The target was an EthD domain-containing protein from Sphingomonadaceae, possibly represented here by just one of its domains, and the binder was a 125-residue nanobody.

Target sequence: MTVTVITLLKRRQGMSPQDFRAYYEGNHRKIGEAVLSGYATRYVRRYLTPMDGIDEPFDFDVVMEIDFPDEPTRDACFAALGDPQTLAMIVEDEEKLFDRSRIRTFTVTESASVMAR

Starting nanobody: QVQLVETGGGLVQAGGSLRLSCAASGRTSSIHYMAWFRQAPGTEREFVALINLRGGTKYADSVKGRFVISRDNDKNMAYLQMNSLKSEDTAIYYCGASLAYWDLGLDRSEKYQYWGQGTQVTVSS

Backbone model:
């Protein structure tokens, strides 16, 4: 059974949405791929655009999804990220693009409807 | 780097109150969780309370309703208000800090990267 972790992310102050996406996809994503390799089955960044076109200060910029094959694999991944050297490297790069005070991470319970065509 | 210094320990009679303070310095903007643990002689370091940077809290069952953790992010301080103290609360109290926001099991001491030197709390009968 797939296990999903959702993280809500906000770009740091002073960064345009365009510069944020460029840095995330060109730099931070590669760190994410490296540290998640061997654990995660999916690593997805969903960039959000307000449907009304209004940029609110409380909005998040990204819904990030990481999927794992099971809970033991998820737990092993997060334990590996907690290595002091690994953690320091991740935090240092996060400070370049994220407002870390806005980061929220969730486990997910999913209920899906079967939709008619 | 983050440095933590605890203050406020001392001798208090059972039923009394005490307030511990933890001052953080250095790269304090990287701290996601601050926590108090305690250790009595001959035991493992035991979780007491934690607080996230938004004010969310968690307590060990043994202290629920008696202890209150709080945090002042502007002053880089965490506090532990200890009420209705019991002899079983006698221990060295340690302040810990964690940079990780994704970690489960933050009631385990190995999840914290930075620690203070500890402050002694002694509860007399």
């Amino acid at each position: 059974m797939t296990v999903t972790v959702i993280t809500l992310l906000k770009r740091r102050q002073g960064m345009s949405p365009q510069d944020f996406r460029a840095y995330y996809e060109g730099n931070h994503r590669k760190i994410g791929e490296a540290v998640l390799s061997g654990y995660a089955t999916r690593y997805v960044r969903r960039y959000l655009t307000p449907m009304d076109g209004i940029d609110e200060p409380f909005d998040f910029d990204v819904v990030m999804e990481i999927d794992f094959p099971d809970e033991p694999t998820r737990d092993a991944c997060f334990a590996a990220l907690g290595d002091p050297q690994t953690l320091a490297m991740i935090v240092e790069d996060e400070e370049k693009l994220f407002d870390r005070s806005r980061i929220r991470t969730f486990t997910v319970t999913e209920s899906a409807s079967v939709m008619a065509r | 780097q983050v440095q933590l210094v605890e203050t406020g320990g001392g001798l208090v009679q059972a039923g009394g109150s005490l307030r511990l303070s933890c001052a953080a310095s250095g790269r304090t903007s990287s701290i996601h969780y601050m926590a108090w643990f305690r250790q009595a002689p001959g035991t493992e370091r035991e979780f007491v309370a934690l607080i996230n940077l938004r004010g969310g809290t968690k307590y060990a069952d043994s202290v629920k309703g008696r202890f209150v953790i709080s945090r002042d992010n502007d002053k880089n301080m965490a506090y532990l208000q200890m009420n209705s103290l019991k002899s079983e609360d006698t221990a060295i109290y340690y302040c810990g800090a964690s940079l990780a926001y994704w970690d489960l099991g933050l009631d385990r001491s190995e999840k914290y990267q930075y620690w203070g030197q500890g402050t002694q709390v002694t509860v007399s009968s």

The site combined helices and strands. Its helices offered nonpolar side chains (Phe78, Leu81, Leu87, Val91) and charged ones (Glu94, Glu95, Arg100), while Ile103 lay in a loop leading into the strand bearing Arg104 and Thr105. Numbering is sequential along each chain, with no antibody scheme.

Nothing was assayed: all structures and effects on binding were computed. Each trial made one or more replacements in the template, meaning the best design up to that point.

## Trial 1: positions 54 and 101

The model suggested that p.Arg54Lys with p.Tyr101Arg severely hindered recognition of the target. In the template, binder Arg54 hydrogen-bonded to the backbone of target Ser101, and binder Tyr101 lay against target Glu94 and Ile103, hydrogen-bonding to the glutamate. The variant could not be placed reliably, so its contacts were unknown. Losing the aromatic ring may have mattered, but neither replacement was tested alone.

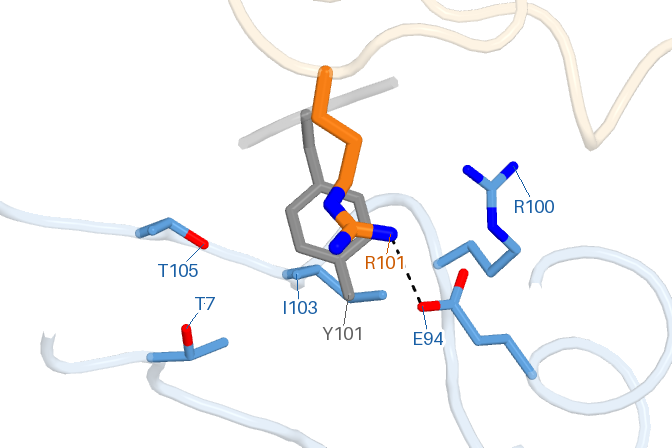
Binder p.Tyr101Arg near target Glu94, Arg100 and Ile103, with the old side chain gray, the new one orange and target residues blue. Here and below, any dashes link polar atoms that lie close in one sampled model; only those that persist from model to model count as bonds in the text.

## Trial 2: positions 32, 33 and 113

The combination of p.His32Glu, p.Tyr33Pro and p.Gln113Asp was classed as lowering predicted affinity. Binder Gln113 had rested on target Leu87, which the shorter, charged aspartate only grazed. Position 32 remained marginal, and position 33 had no lasting contact before or after. Binder Arg54 also lost its bond to target Ser101. The blame could not be apportioned.

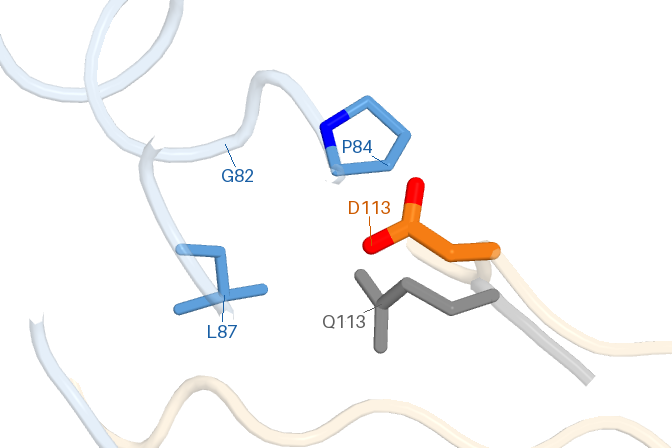
Binder p.Gln113Asp beside target Gly82, Pro84 and Leu87.

## Trial 3: position 30

For p.Ser30Thr, computed binding was about level with the template. Threonine kept the backbone hydrogen bond to target Arg100 but exchanged serine's bond to target Glu95 for contact with target Val91. The polar loss and nonpolar gain may have cancelled, and the template was retained.

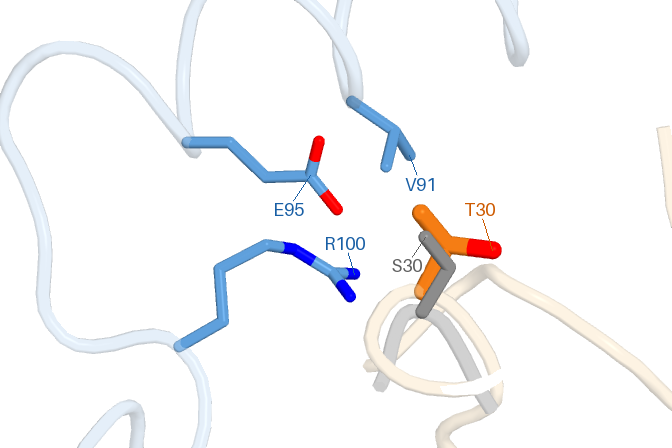
Binder p.Ser30Thr with target Val91, Glu95 and Arg100.

## Trial 4: position 53

Grafting p.Leu53Ile onto the template improved its predicted grip. Both side chains, in CDR2, lay against target Ser101. The differences came elsewhere: binder His32 gained a hydrogen bond to the backbone of target Arg100, while binder Ala100 left target Leu87. Isoleucine branches nearer the backbone, which may have subtly reseated the loops. This variant became the template.

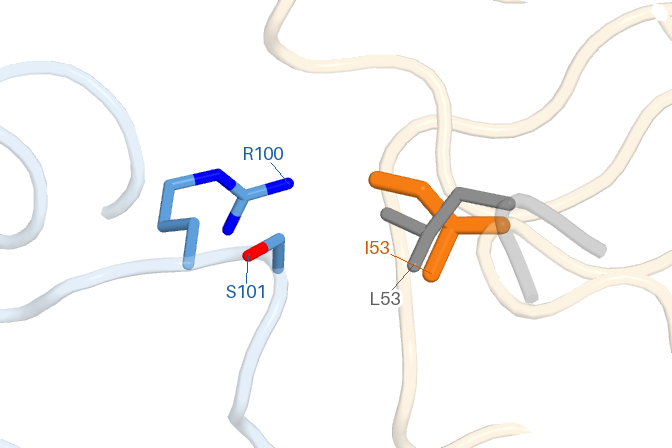
Binder p.Leu53Ile near target Arg100 and Ser101.

## Trial 5: position 32

With p.His32Asp engineered in, the nanobody was expected to be a looser partner. Aspartate formed a salt bridge with target Arg100 in place of histidine's hydrogen bond to that residue's backbone. A charge pair must repay the cost of shedding water, and this one perhaps contributed less than the bond it displaced.

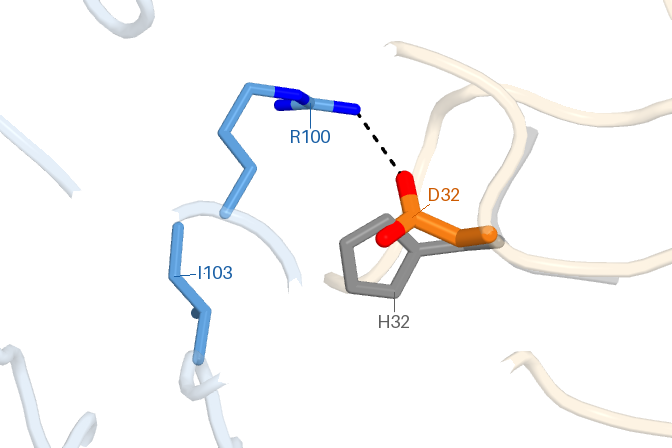
Binder p.His32Asp with target Arg100 and Ile103.

## Trial 6: positions 54, 102 and 104

Modelling indicated that p.Arg54Glu, p.Trp102Gln and p.Leu104Pro together greatly impaired recognition. Binder Trp102 had nestled among target Phe78, Leu81, Leu87 and Ile90, binder Arg54 had bonded to the backbone of target Ile103, and binder Leu104 had been peripheral. No trustworthy arrangement emerged for the variant. Glutamine would suit that greasy patch poorly, although proline could also have distorted CDR3.

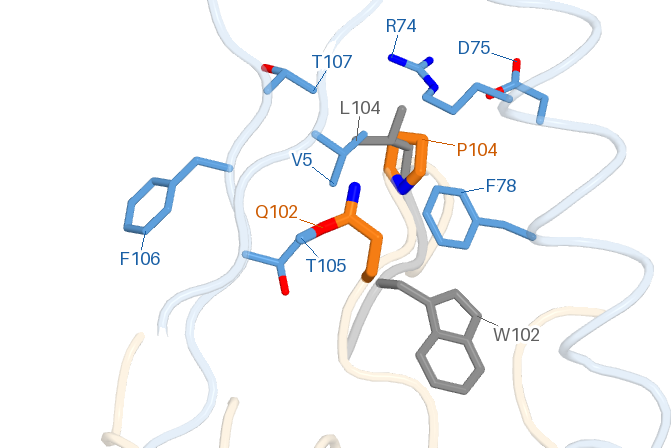
Binder p.Trp102Gln and p.Leu104Pro near target Arg74, Phe78 and Thr105.

## Trial 7: positions 30 and 99

The pair p.Ser30Asp and p.Leu99Pro fell into the affinity-reducing class of predictions. Proline preserved leucine's contacts with target Leu87 and Val91 and its backbone bond to target Arg100. Aspartate lost serine's hydrogen bonds and set a negative charge beside target Glu95. Repulsion was a plausible cause, though a cost from proline could not be excluded.

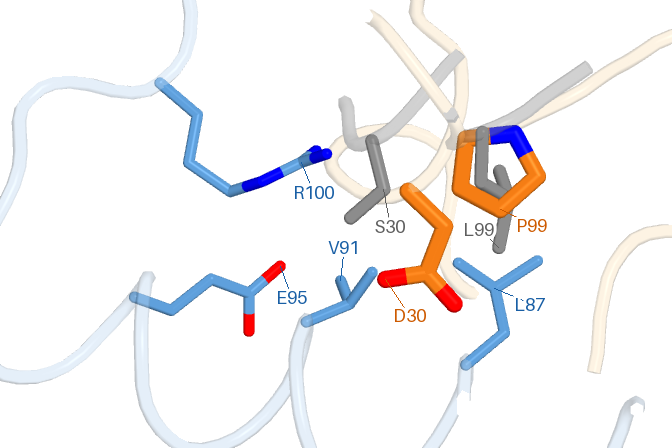
Binder p.Leu99Pro and p.Ser30Asp with target Leu87, Val91, Glu95 and Arg100.

## Trial 8: position 30

When p.Ser30Thr was examined again, now alongside binder Ile53, the result was a predicted gain. Threonine again gave up the bond to target Glu95 and kept the backbone bond, but this time settled against target Arg100 and Ser101. Binder Ser29 gained a hydrogen bond to target Arg100, while binder Arg27 lost its salt bridge with target Glu95. Threonine's value apparently depended on its neighbour in CDR2. It was carried forward.

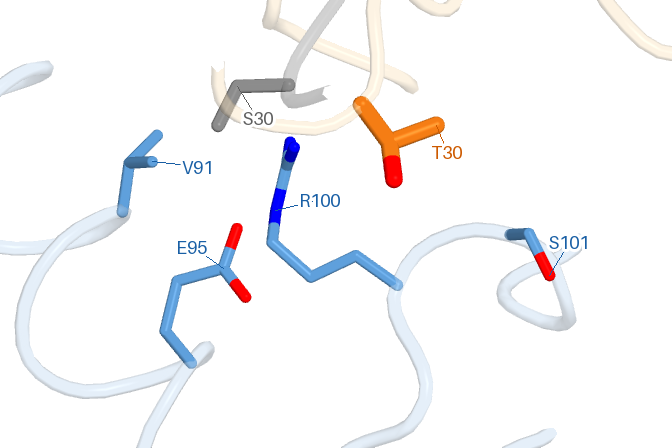
Binder p.Ser30Thr with target Glu95, Arg100 and Ser101.

## Trial 9: positions 30 and 99

Introducing p.Thr30Tyr and p.Leu99Ile loosened the modelled grip. Isoleucine kept leucine's contacts and added target Leu87. Tyrosine lay along target Val91, Glu92 and Glu95, abandoning threonine's snug fit against target Arg100 and Ser101, and binder Ser29 lost its bond to that arginine. The ring may have unsettled CDR1, but the replacements were not separated.

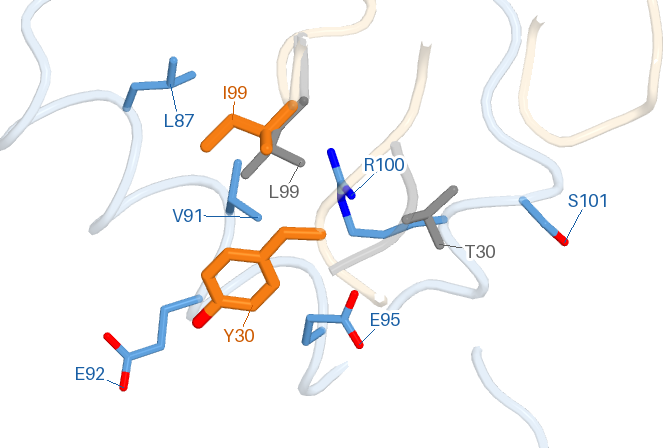
Binder p.Thr30Tyr and p.Leu99Ile with target Leu87, Val91, Glu92, Glu95 and Arg100.

## Trial 10: positions 101, 105 and 111

Given p.Tyr101Trp, p.Gly105Phe and p.Lys111Phe, the nanobody was predicted to be a tighter partner. Tryptophan retained tyrosine's hydrogen bond to target Glu94 and contact with target Ile103, and its larger ring reached target Thr7 and Thr105. Binder Phe105 met target Asp75 and Ala79, where glycine had made no stable contact. Position 111 stayed unengaged. Broader aromatic coverage probably helped, though no single replacement could be credited. All three entered the template.

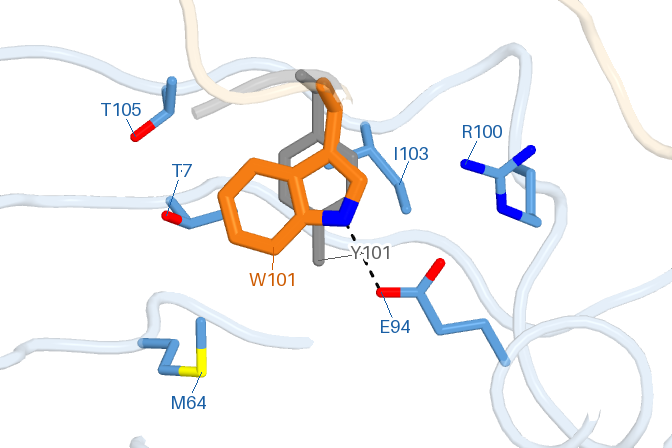
Binder p.Tyr101Trp among target Thr7, Glu94, Ile103 and Thr105.

## Trial 11: position 53

The calculations suggested that p.Ile53Thr hindered recognition. Threonine only brushed target Ser101, and binder Thr30 lost its close fit against target Arg100 and Ser101. Since threonine also branches near the backbone, branching alone seemed insufficient; isoleucine's nonpolar bulk probably supported this corner too.

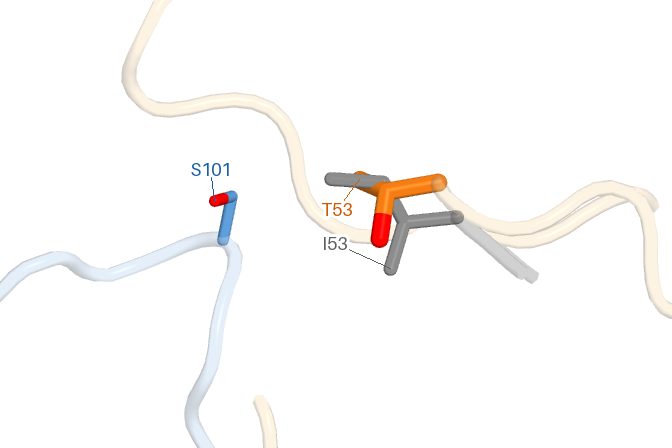
Binder p.Ile53Thr beside target Ser101.

## Trial 12: positions 106 and 107

Together, p.Leu106Gln and p.Asp107Tyr were classed as enhancing predicted affinity. Neither position engaged the target consistently, before or after, so direct contacts did not explain the result. Nearby, binder Asp103 gained a hydrogen bond to target Thr105 and binder Phe105 reached target Phe78, suggesting an adjustment of CDR3. Both replacements were kept.

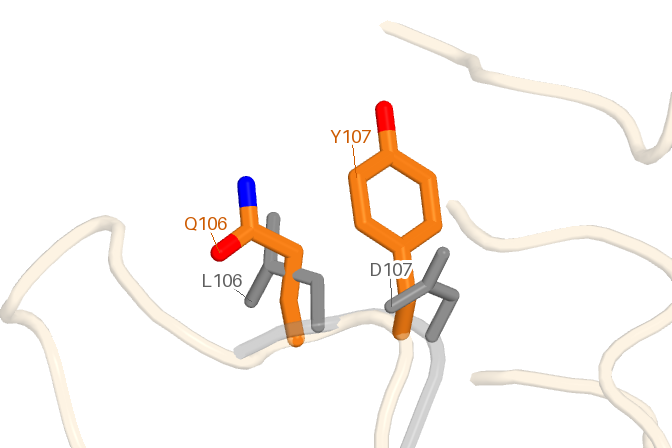
Binder p.Leu106Gln and p.Asp107Tyr, with no target residue near enough to draw.

## Trial 13: position 99

For p.Leu99Asn, computed binding fell far below that of the template. Asparagine kept the backbone bond to target Arg100 but left target Val91 for Leu87. Binder Ser29 also lost its bonds to target Glu95 and Arg100. A polar amide probably suited this nonpolar surface badly, and the returning salt bridge between binder Arg27 and target Glu95 did not compensate.

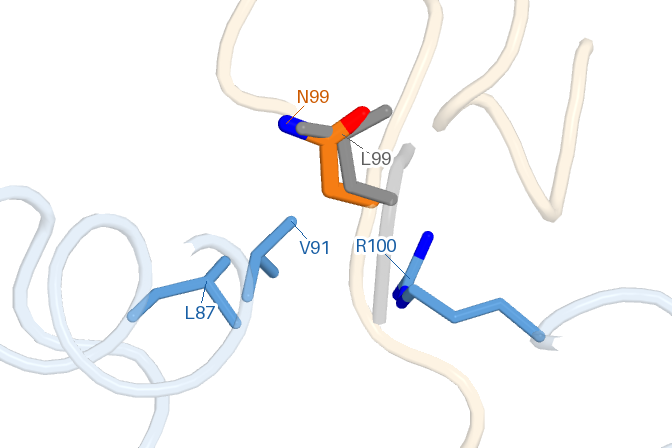
Binder p.Leu99Asn with target Leu87, Val91 and Arg100.

## Trial 14: position 99

Grafting in p.Leu99Trp left the predicted grip about unchanged. Tryptophan maintained leucine's contact with target Val91 and the backbone bond to target Arg100, and extended to target Ala88. The position seemed to need nonpolar character without rewarding extra size. Leucine stayed.

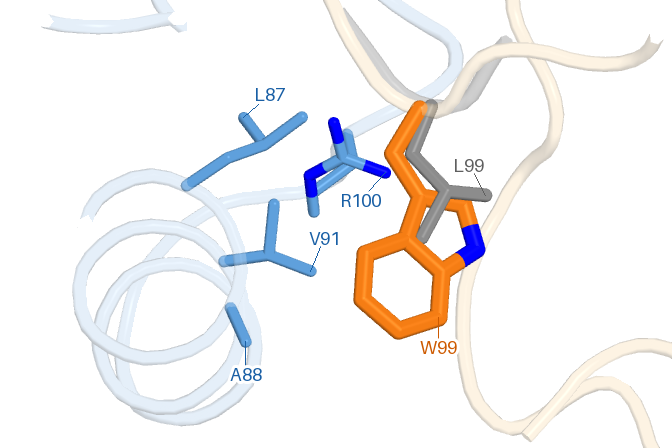
Binder p.Leu99Trp with target Ala88, Val91 and Arg100.

## Trial 15: positions 30, 53 and 102

With p.Thr30Gln, p.Ile53Thr and p.Trp102Leu, the nanobody was expected to be a much looser partner. Glutamine shifted from target Arg100 and Ser101 toward Val91 and Glu95, bonding to the glutamate, while binder Ser29 lost its hydrogen bonds. Binder Thr53 again scarcely reached target Ser101. Leucine touched target Phe78 and Leu81 but, unlike tryptophan, missed Leu87. Thr53 alone had cost less, so the other replacements probably added to the loss.

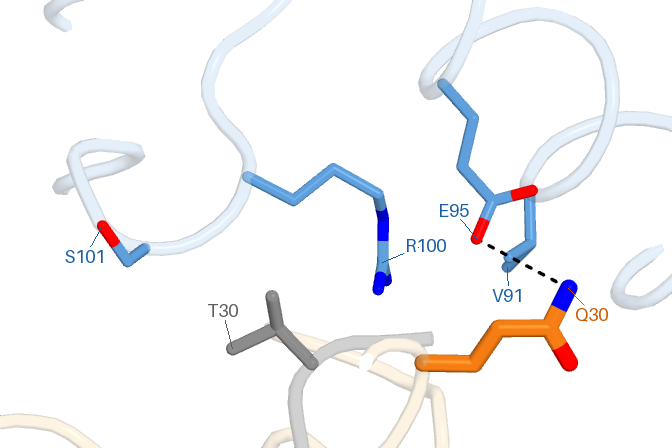
Binder p.Thr30Gln with target Val91, Glu95, Arg100 and Ser101.

## Trial 16: position 103

The model suggested that p.Asp103Asn had little effect on recognition. Aspartate's hydrogen bond to target Thr105 disappeared, and asparagine made no persistent contact, implying that the bond contributed little. The template was retained.

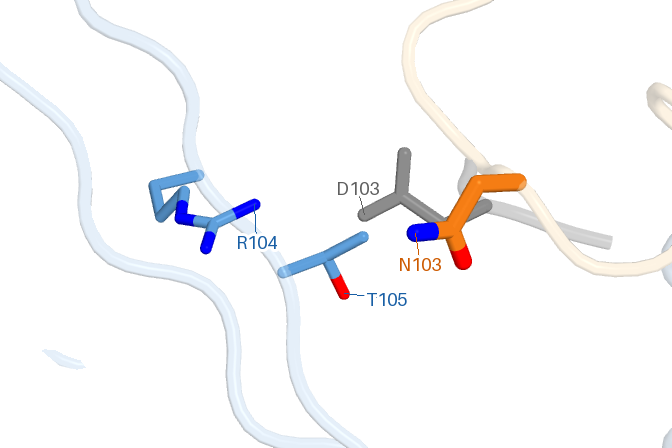
Binder p.Asp103Asn near target Arg104 and Thr105.

## The final design and the target's preferences

The best design was the template from trial 12, carrying p.Ser30Thr, p.Leu53Ile, p.Tyr101Trp, p.Gly105Phe, p.Leu106Gln, p.Asp107Tyr and p.Lys111Phe. It was predicted to bind far better than the starting nanobody, with a confidently modelled interface.

Final sequence: QVQLVETGGGLVQAGGSLRLSCAASGRTSTIHYMAWFRQAPGTEREFVALINIRGGTKYADSVKGRFVISRDNDKNMAYLQMNSLKSEDTAIYYCGASLAWWDLFQYRSEFYQYWGQGTQVTVSS

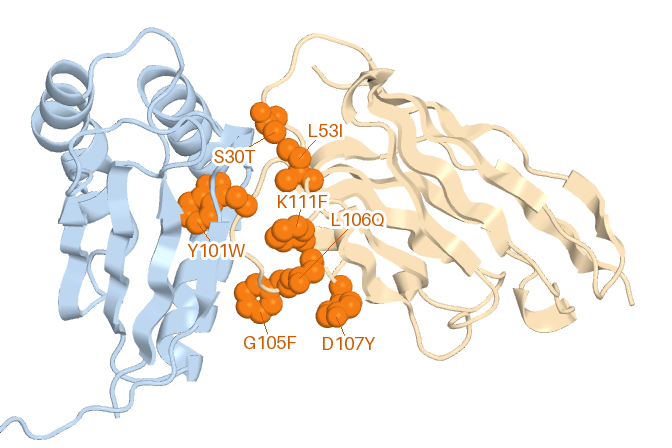
The final complex, with the target pale blue, the binder pale orange and side chains differing from the start shown as orange spheres.

The predictions favored large nonpolar side chains in CDR3: binder Trp101 spanning target Thr7, Ile103 and Thr105 while bonding to Glu94, binder Trp102 against target Phe78, Leu81 and Leu87, and binder Phe105 over target Asp75, Phe78 and Ala79. Those positions were only changed in combinations, so their individual worth remained inferred. Evidence was more direct for leucine or tryptophan at binder position 99, against target Val91, and for isoleucine at 53, against target Ser101.

Around target Arg100, the predictions favored hydrogen bonds and a compact fit, supplied by binder Ser29, Thr30 and His32. They disfavored asparagine at 99, threonine at 53 and aspartate at 32, despite its salt bridge. Less certainly, they argued against an acidic or bulky residue at binder position 30, and against giving up the aromatic rings at 101 and 102.